Researcher: The target is a GIY-YIG domain-containing protein from Bacillota: MCYTYILKCSDGTYYTGWTNDLDKRLKAHNGGKSGAKYTRNRRPVTLVYYEEFQGKQEAMKREYAIKQLTRKEKENLIKENNMQQKDSQDTERGSEQNQNL

The starting nanobody, numbered sequentially along its chain, is: QVQLQESGGGLVQPGGSLRLSCAASGFTVSDHPMSWVRQAPGEGREWVSSILSGGEYKFYAKSVKGRFTIARDNVKNTLYLLMDSLKSDDTAVYYCAKLKGFSLSGYGSWGQGTQVTVSS

Predicted starting complex, target first:
């Protein structure tokens, strides 16, 4: 399984990525040495969108498409098809998840 | 064939507690993100909580954070929702779901639901 995802950073900006291991990647973004440079300075980061694919190529293509979106378009994507941003608590860092039904 | 069966719902007083169970067959619960979703009478479906495949990351709606705990037992292949400090607003049918994202629109598998009623 591969995933395309969007994080909301502590400064309110968005980070888009892809991974074959969502748990490992989220851990890296919020506390690991192997997290992205952009997100290290903007912790905590919150998972606000993910989309599952069977293959790497599909996830990478979707990542590229999402990176071309404006901020408003990303917010609409998050609102229309994913959980709305809300508080969450877990074992490492809090993530906020929202549901828009 | 993926099947999900929720149980453990019932009538409870405000401030009470319940544990919901979701027995899964046809797949391994630790191989996929798993979610609880609820639907109050006359309302749309509302996401409640999710646990990612690794089990380390757990997510909660703001309305339930600090009161509800998502958990799973990989030996029993069962997902749980531990609900404490229940309120009347928590009255709903609760569904276990294997979702392919945070979207609720038709992607993935759902159980039949279990009714939770919180009334004084």
């Amino acid at each position: 399984m591969c995933y395309t995802y969007i994080l909301k950073c502590s400064d309110g900006t968005y980070y888009t990525g892809w991974t074959n291991d969502l748990d490992k990647r989220l851990k890296a973004h919020n506390g690991g040495k192997s997290g992205a440079k952009y997100t290290r300075n903007r912790r905590p980061v919150t998972l606000v969108y993910y989309e599952e694919f069977q293959g790497k190529q599909e996830a990478m293509k979707r990542e590229y498409a999402i990176k071309q979106l404006t901020r408003k378009e990303k917010e609409n994507l998050i609102k229309e098809n994913n959980m709305q941003q809300k508080d969450s608590q877990d074992t490492e860092r809090g993530s906020e998840q929202n549901q828009n039904l | 064939q993926v099947q999900l069966q929720e149980s453990g719902g019932g009538l409870v007083q405000p401030g009470g507690s319940l544990r919901l169970s979701c027995a899964a067959s046809g797949f391994t619960v630790s191989d996929h993100p798993m979610s609880w979703v609820r639907q109050a009478p006359g309302e749309g479906r509302e996401w409640v909580s999710s646990i990612l495949s690794g089990g380390e990351y757990k997510f909660y709606a703001k309305s339930v954070k600090g009161r509800f705990t998502i958990a799973r037992d990989n030996v029993k292949n069962t997902l749980y929702l531990l609900m404490d400090s229940l309120k009347s607003d928590d009255t709903a049918v609760y569904y276990c779901a294997k979702l392919k994202g945070f979207s609720l629109s038709g992607y993935g598998s759902w159980g039949q639901g279990t009714q939770v009623t919180v009334s004084s």

Modeller: All the structures and outcomes here are computed predictions, untested by experiment.

Researcher: The first step pairs V29F in the binder's CDR1 with G106L in CDR3. What happens?

Modeller: Together they are predicted to boost binding, and both are kept. Position 29 has no steady contact with the target as valine or phenylalanine. G106 has none either, whereas L106 brushes the target's Y50 and E51 in a shifted pose. Because the mutations come together, neither can take the credit alone.

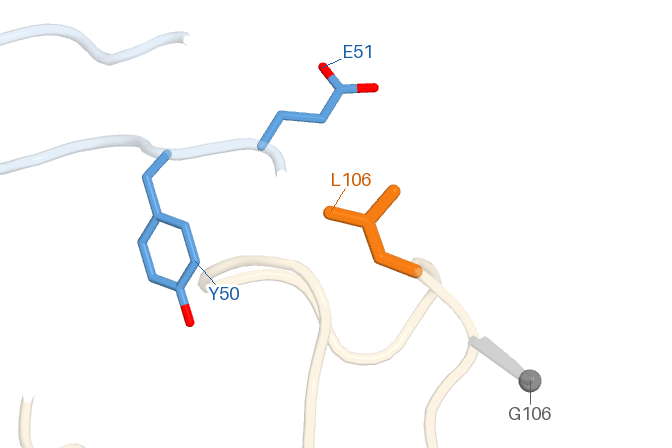
G106L near target Y50 and E51, with the old binder overlaid on the new pose, the old residue gray, the new one orange and the target blue. These views use one predicted model apiece and draw its polar contacts as dashes; the text counts only contacts that most of the models share.

Researcher: Building on that, what does F59N in CDR2 do?

Modeller: It gives a predicted loss, so F59 stays. The phenylalanine rests against the target's L47, while asparagine finds no lasting partner. A small polar side chain probably suits that leucine poorly, and a new contact between binder W47 and target Q84 does not compensate.

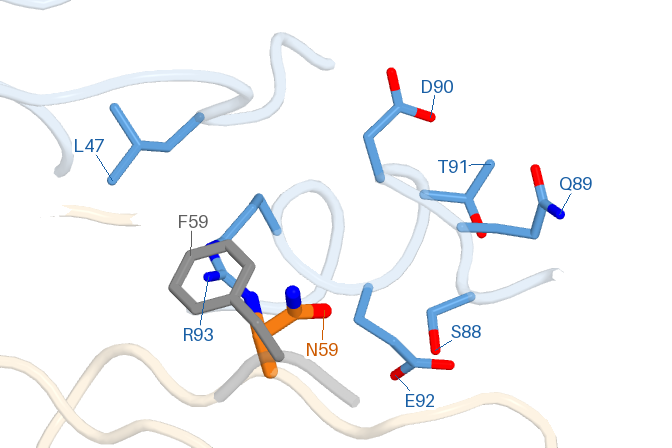
F59N with target L47 and the stretch from S88 to R93.

Researcher: And S53A, in the same loop?

Modeller: That is predicted to boost binding, and it joins the best design so far. Serine and alanine both make a backbone hydrogen bond to the target's D23, so the hydroxyl appears dispensable. The pose moves, but the contacts do not explain the gain.

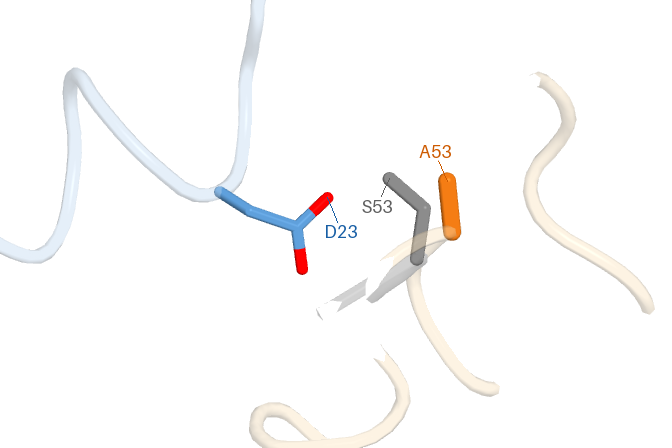
S53A beside target D23.

Researcher: How does P33A in CDR1 fare?

Modeller: The predicted loss is large, and proline stays. P33 lies against the target's Y3 and Y50, while alanine reaches only Y50. As the pose shifts, binder K100 also stops packing against target E52, though binder Y57 picks up target R93. The proline ring probably fits the tyrosines better, and may also steady the loop.

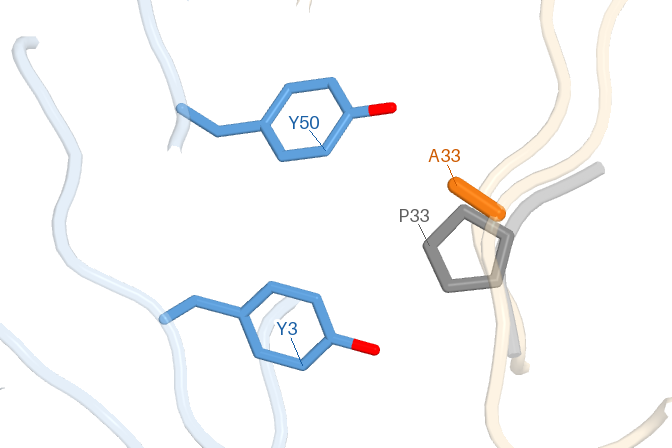
P33A with target Y3 and Y50.

Researcher: Back at binder position 59, what about F59I?

Modeller: It is predicted to diminish binding and is dropped. Isoleucine still touches the target's L47, in an altered pose. Taken with the asparagine result, this suggests that hydrophobicity alone is insufficient and that the broad, flat ring matters.

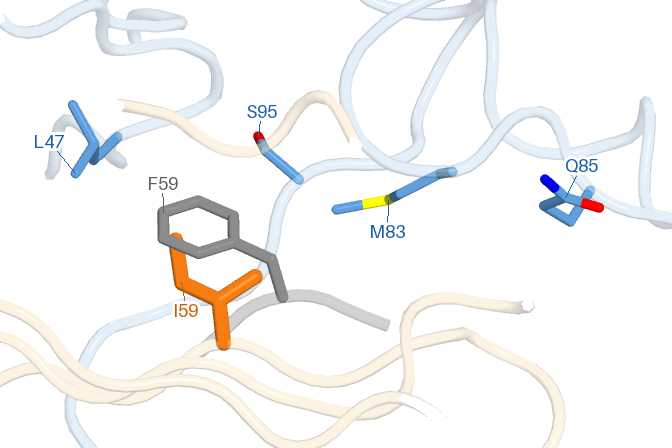
F59I among target L47, M83, Q85 and S95.

Researcher: What does K58V do next door?

Modeller: Predicted binding is about unchanged, so K58 remains. The lysine only grazes the target's Q99. With valine the pose shifts, and its backbone hydrogen-bonds to the backbone of target K86. An added hydrogen bond need not make a better design.

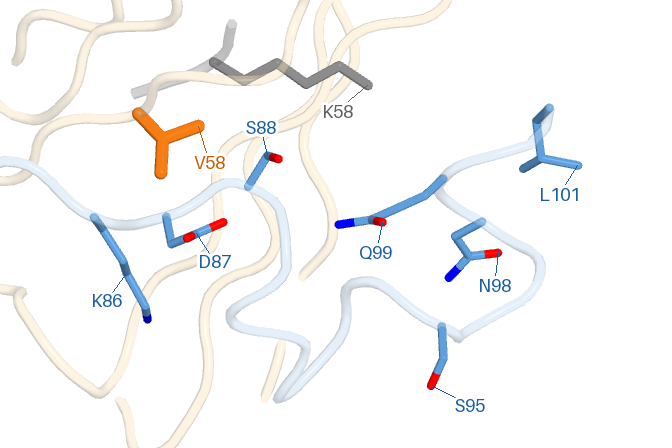
K58V with nearby target residues, including K86, D87 and Q99.

Researcher: And Y57L, also in CDR2?

Modeller: A predicted loss, so it is set aside. Tyrosine lies against the target's D23 and L26 and hydrogen-bonds to the backbone of K27. Leucine keeps only L26, and binder W47 loses target M83 as the pose moves. Leucine seems to supply some of the hydrophobic contact without tyrosine's reach or hydroxyl.

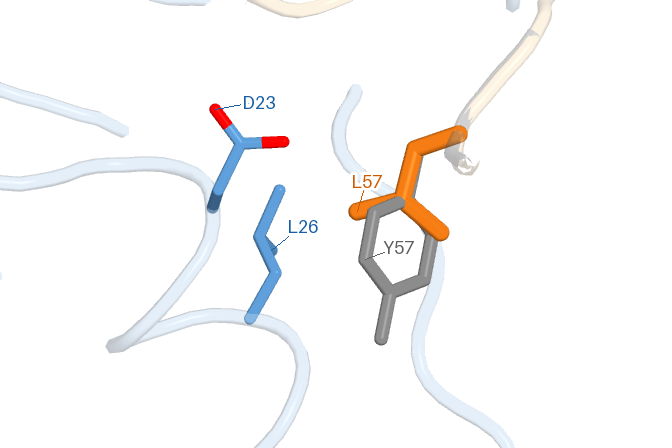
Y57L near target D23 and L26, with the old binder overlaid on the new pose.

Researcher: What comes of L52G in that loop?

Modeller: It is predicted to diminish binding sharply, and L52 stays. The leucine nestles against the target's L22 and L47, whereas with glycine the binder cannot be placed reliably. Removing the side chain plausibly leaves those hydrophobic residues uncovered and loosens the loop.

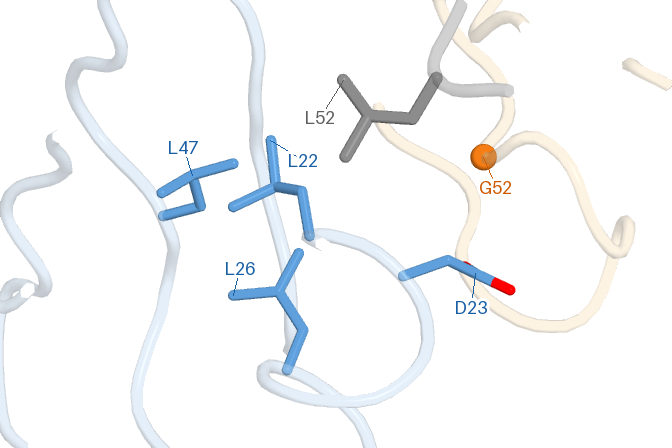
L52G with target L22, D23, L26 and L47.

Researcher: Moving to CDR3, how about F102R?

Modeller: That brings a predicted loss and is not kept. Phenylalanine sits among the target's L47, V48, Y50, N81 and M83. Arginine merely skims Y50, E80 and N81, although the shifted pose brings binder W47 against target Q85. This largely nonpolar patch probably suits an aromatic ring better than a charged group.

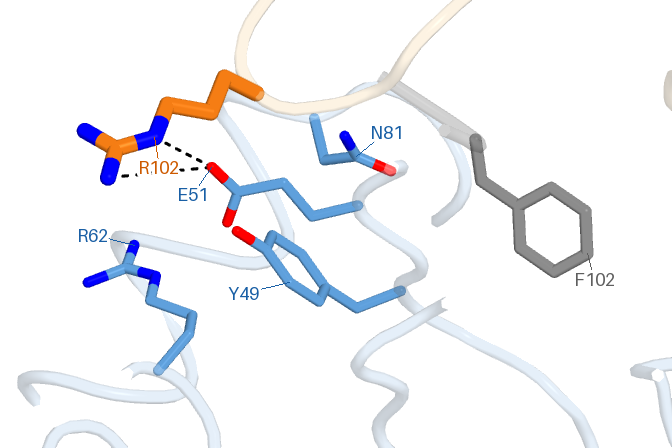
F102R near target Y49, E51, R62 and N81, with the old binder overlaid on the new pose.

Researcher: What about K100L, nearby in CDR3?

Modeller: This mutation is predicted to diminish binding, so lysine stays. Both residues pack against the target's E52 and pair with it backbone to backbone, and binder S103 even gains hydrogen bonding to target N81. The contacts therefore do not account for the loss. Lysine's positive charge may help near the glutamate, though no salt bridge appears.

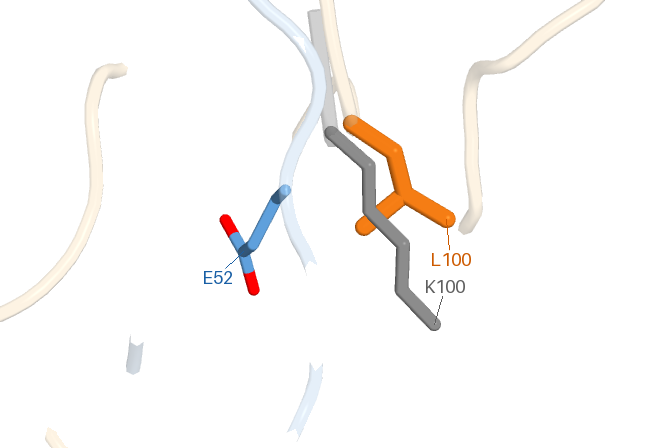
K100L beside target E52.

Researcher: And L99N, just before it?

Modeller: The prediction is essentially level, and L99 remains. Leucine lightly touches the target's Y50 and E52, while asparagine hydrogen-bonds to Y50 in a shifted pose. The bond may only repay the cost of taking the amide out of water.

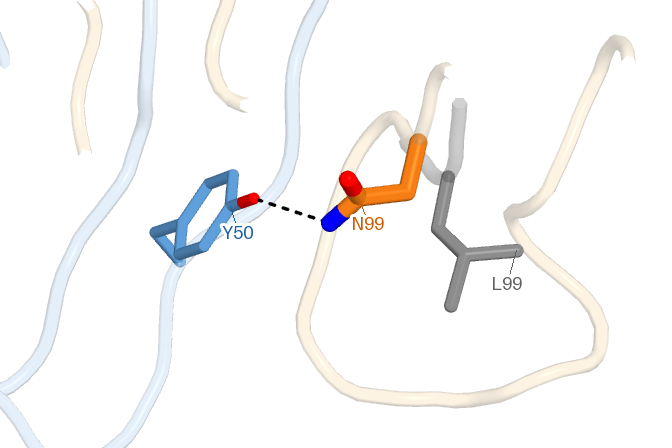
L99N beside target Y50.

Researcher: Returning to CDR2, what does Y57E do?

Modeller: It produces a large predicted loss and is discarded. Tyrosine engages the target's D23, L26 and K27, but the glutamate variant has no trustworthy pose to inspect. It may fare worse than leucine because it both gives up hydrophobic surface and brings negative charge near target D23.

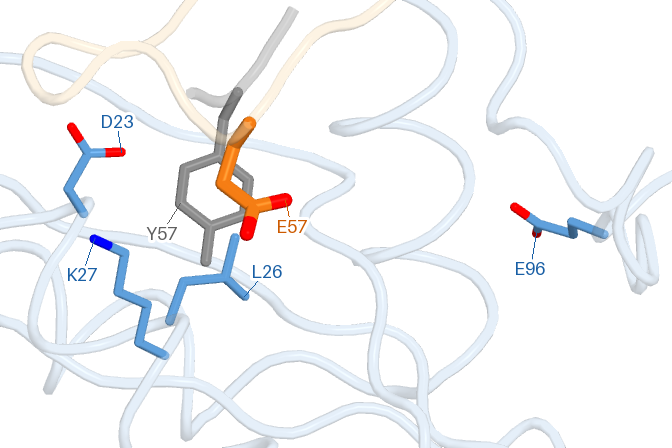
Y57E with target D23, L26, K27 and E96.

Researcher: How does S103D in CDR3 turn out?

Modeller: It is a predicted gain and is carried forward. Serine touches the target's N81 and makes a backbone hydrogen bond to it. With aspartate the pose shifts, and the side chain instead meets target K79 in a salt bridge. Pairing those opposite charges is the likely benefit.

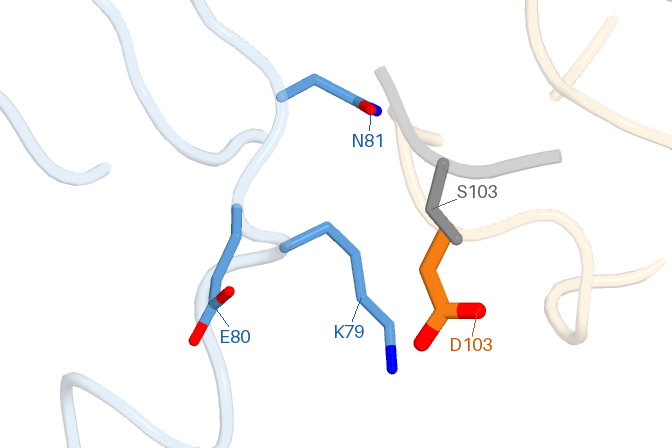
S103D with target K79, E80 and N81.

Researcher: What about Y107G, further along CDR3?

Modeller: This step is predicted to boost binding, giving a new best design so far. Neither tyrosine nor glycine holds a steady contact with the target, so direct contacts offer no explanation. The pose changes, and glycine may let the loop settle differently, but that is conjecture.

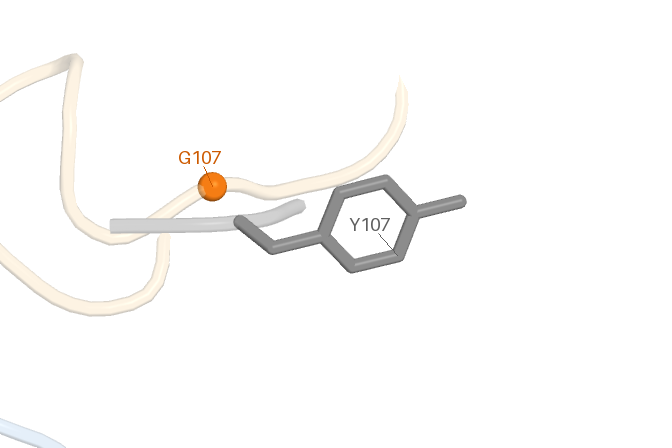
Y107G, with no target residue close enough to be drawn.

Researcher: And G101V, in the same loop?

Modeller: The result is a large predicted loss, so glycine stays. G101 just grazes the target's Y50, while valine presses against target E51. In the shifted pose, binder K100 loses its packing with target E52 and binder F102 loses target V48, though binder W47 gains target N82. The branched side chain may crowd the loop or restrict its backbone, displacing both neighbours.

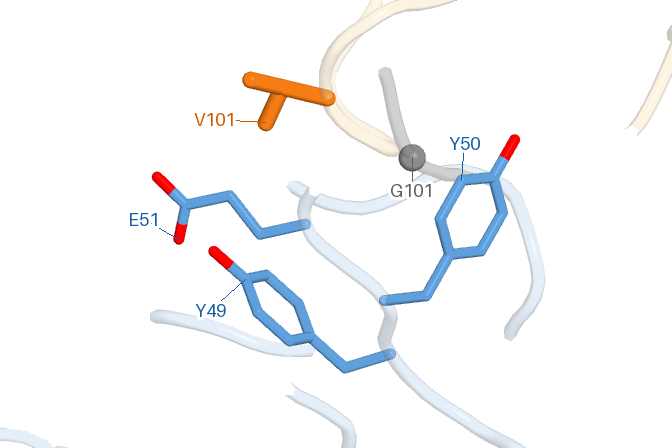
G101V near target Y49, Y50 and E51, with the old binder overlaid on the new pose.

Researcher: What does K58L in CDR2 do?

Modeller: It makes no appreciable difference to predicted binding and is not adopted. Lysine now brushes the target's Q84, Q85, K86 and S88, while leucine rests against D87. Together with the valine result, this suggests a tolerant position.

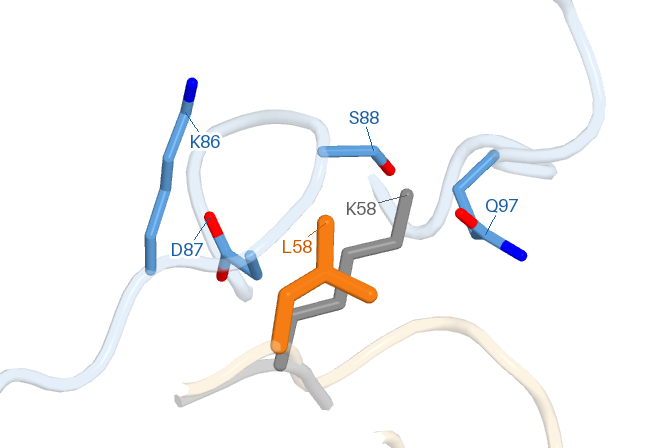
K58L with target K86, D87, S88 and Q97.

Researcher: Which design is best overall?

Modeller: The one carrying V29F, S53A, S103D, G106L and Y107G, with a large predicted gain over the start and a confidently modelled interface. Its sequence is: QVQLQESGGGLVQPGGSLRLSCAASGFTFSDHPMSWVRQAPGEGREWVSSILAGGEYKFYAKSVKGRFTIARDNVKNTLYLLMDSLKSDDTAVYYCAKLKGFDLSLGGSWGQGTQVTVSS

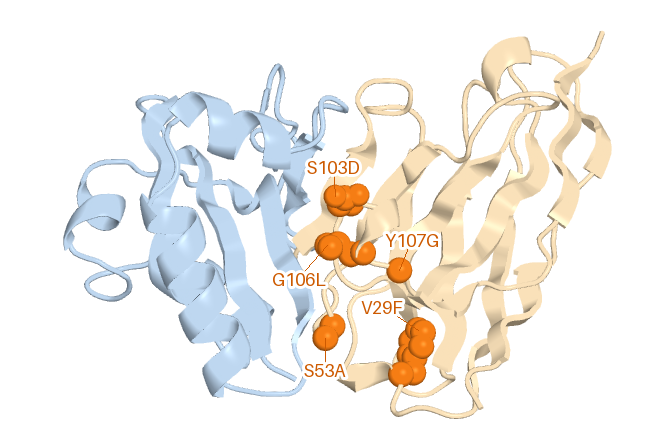
The whole final complex, with the target pale blue, the binder pale orange and the side chains that differ from the start as orange spheres.

Researcher: So what does this target want from a binder?

Modeller: The predictions favor well-fitted nonpolar and aromatic side chains at the centre of the interface. Binder P33 meets target Y3 and Y50, binder L52 covers target L22 and L47, and binder F59 adds a ring against that same L47. Binder F102 spans the target's L47 to Y50 and M83, while binder Y57 combines packing around target L26 with a hydrogen bond to the backbone of target K27.

Around these, they favor backbone hydrogen bonds from binder A53 and G54 to target D23, lysine at binder position 100 alongside target E52, and aspartate at binder position 103 facing target K79. Glycine is preferred at binder positions 101 and 107, while the binder's F29 and L106 are supported only as a pair. Its positions 58 and 99 tolerate the mutations tried.

In the binder, the predictions argue against shrinking P33 or L52, replacing the rings at 57, 59 or 102, swapping K100 for leucine, or adding valine's bulk at 101. Charge seems to depend on its surroundings: an acidic side chain is favored beside the target's K79, but strongly disfavored in place of the tyrosine beside its D23 and L26.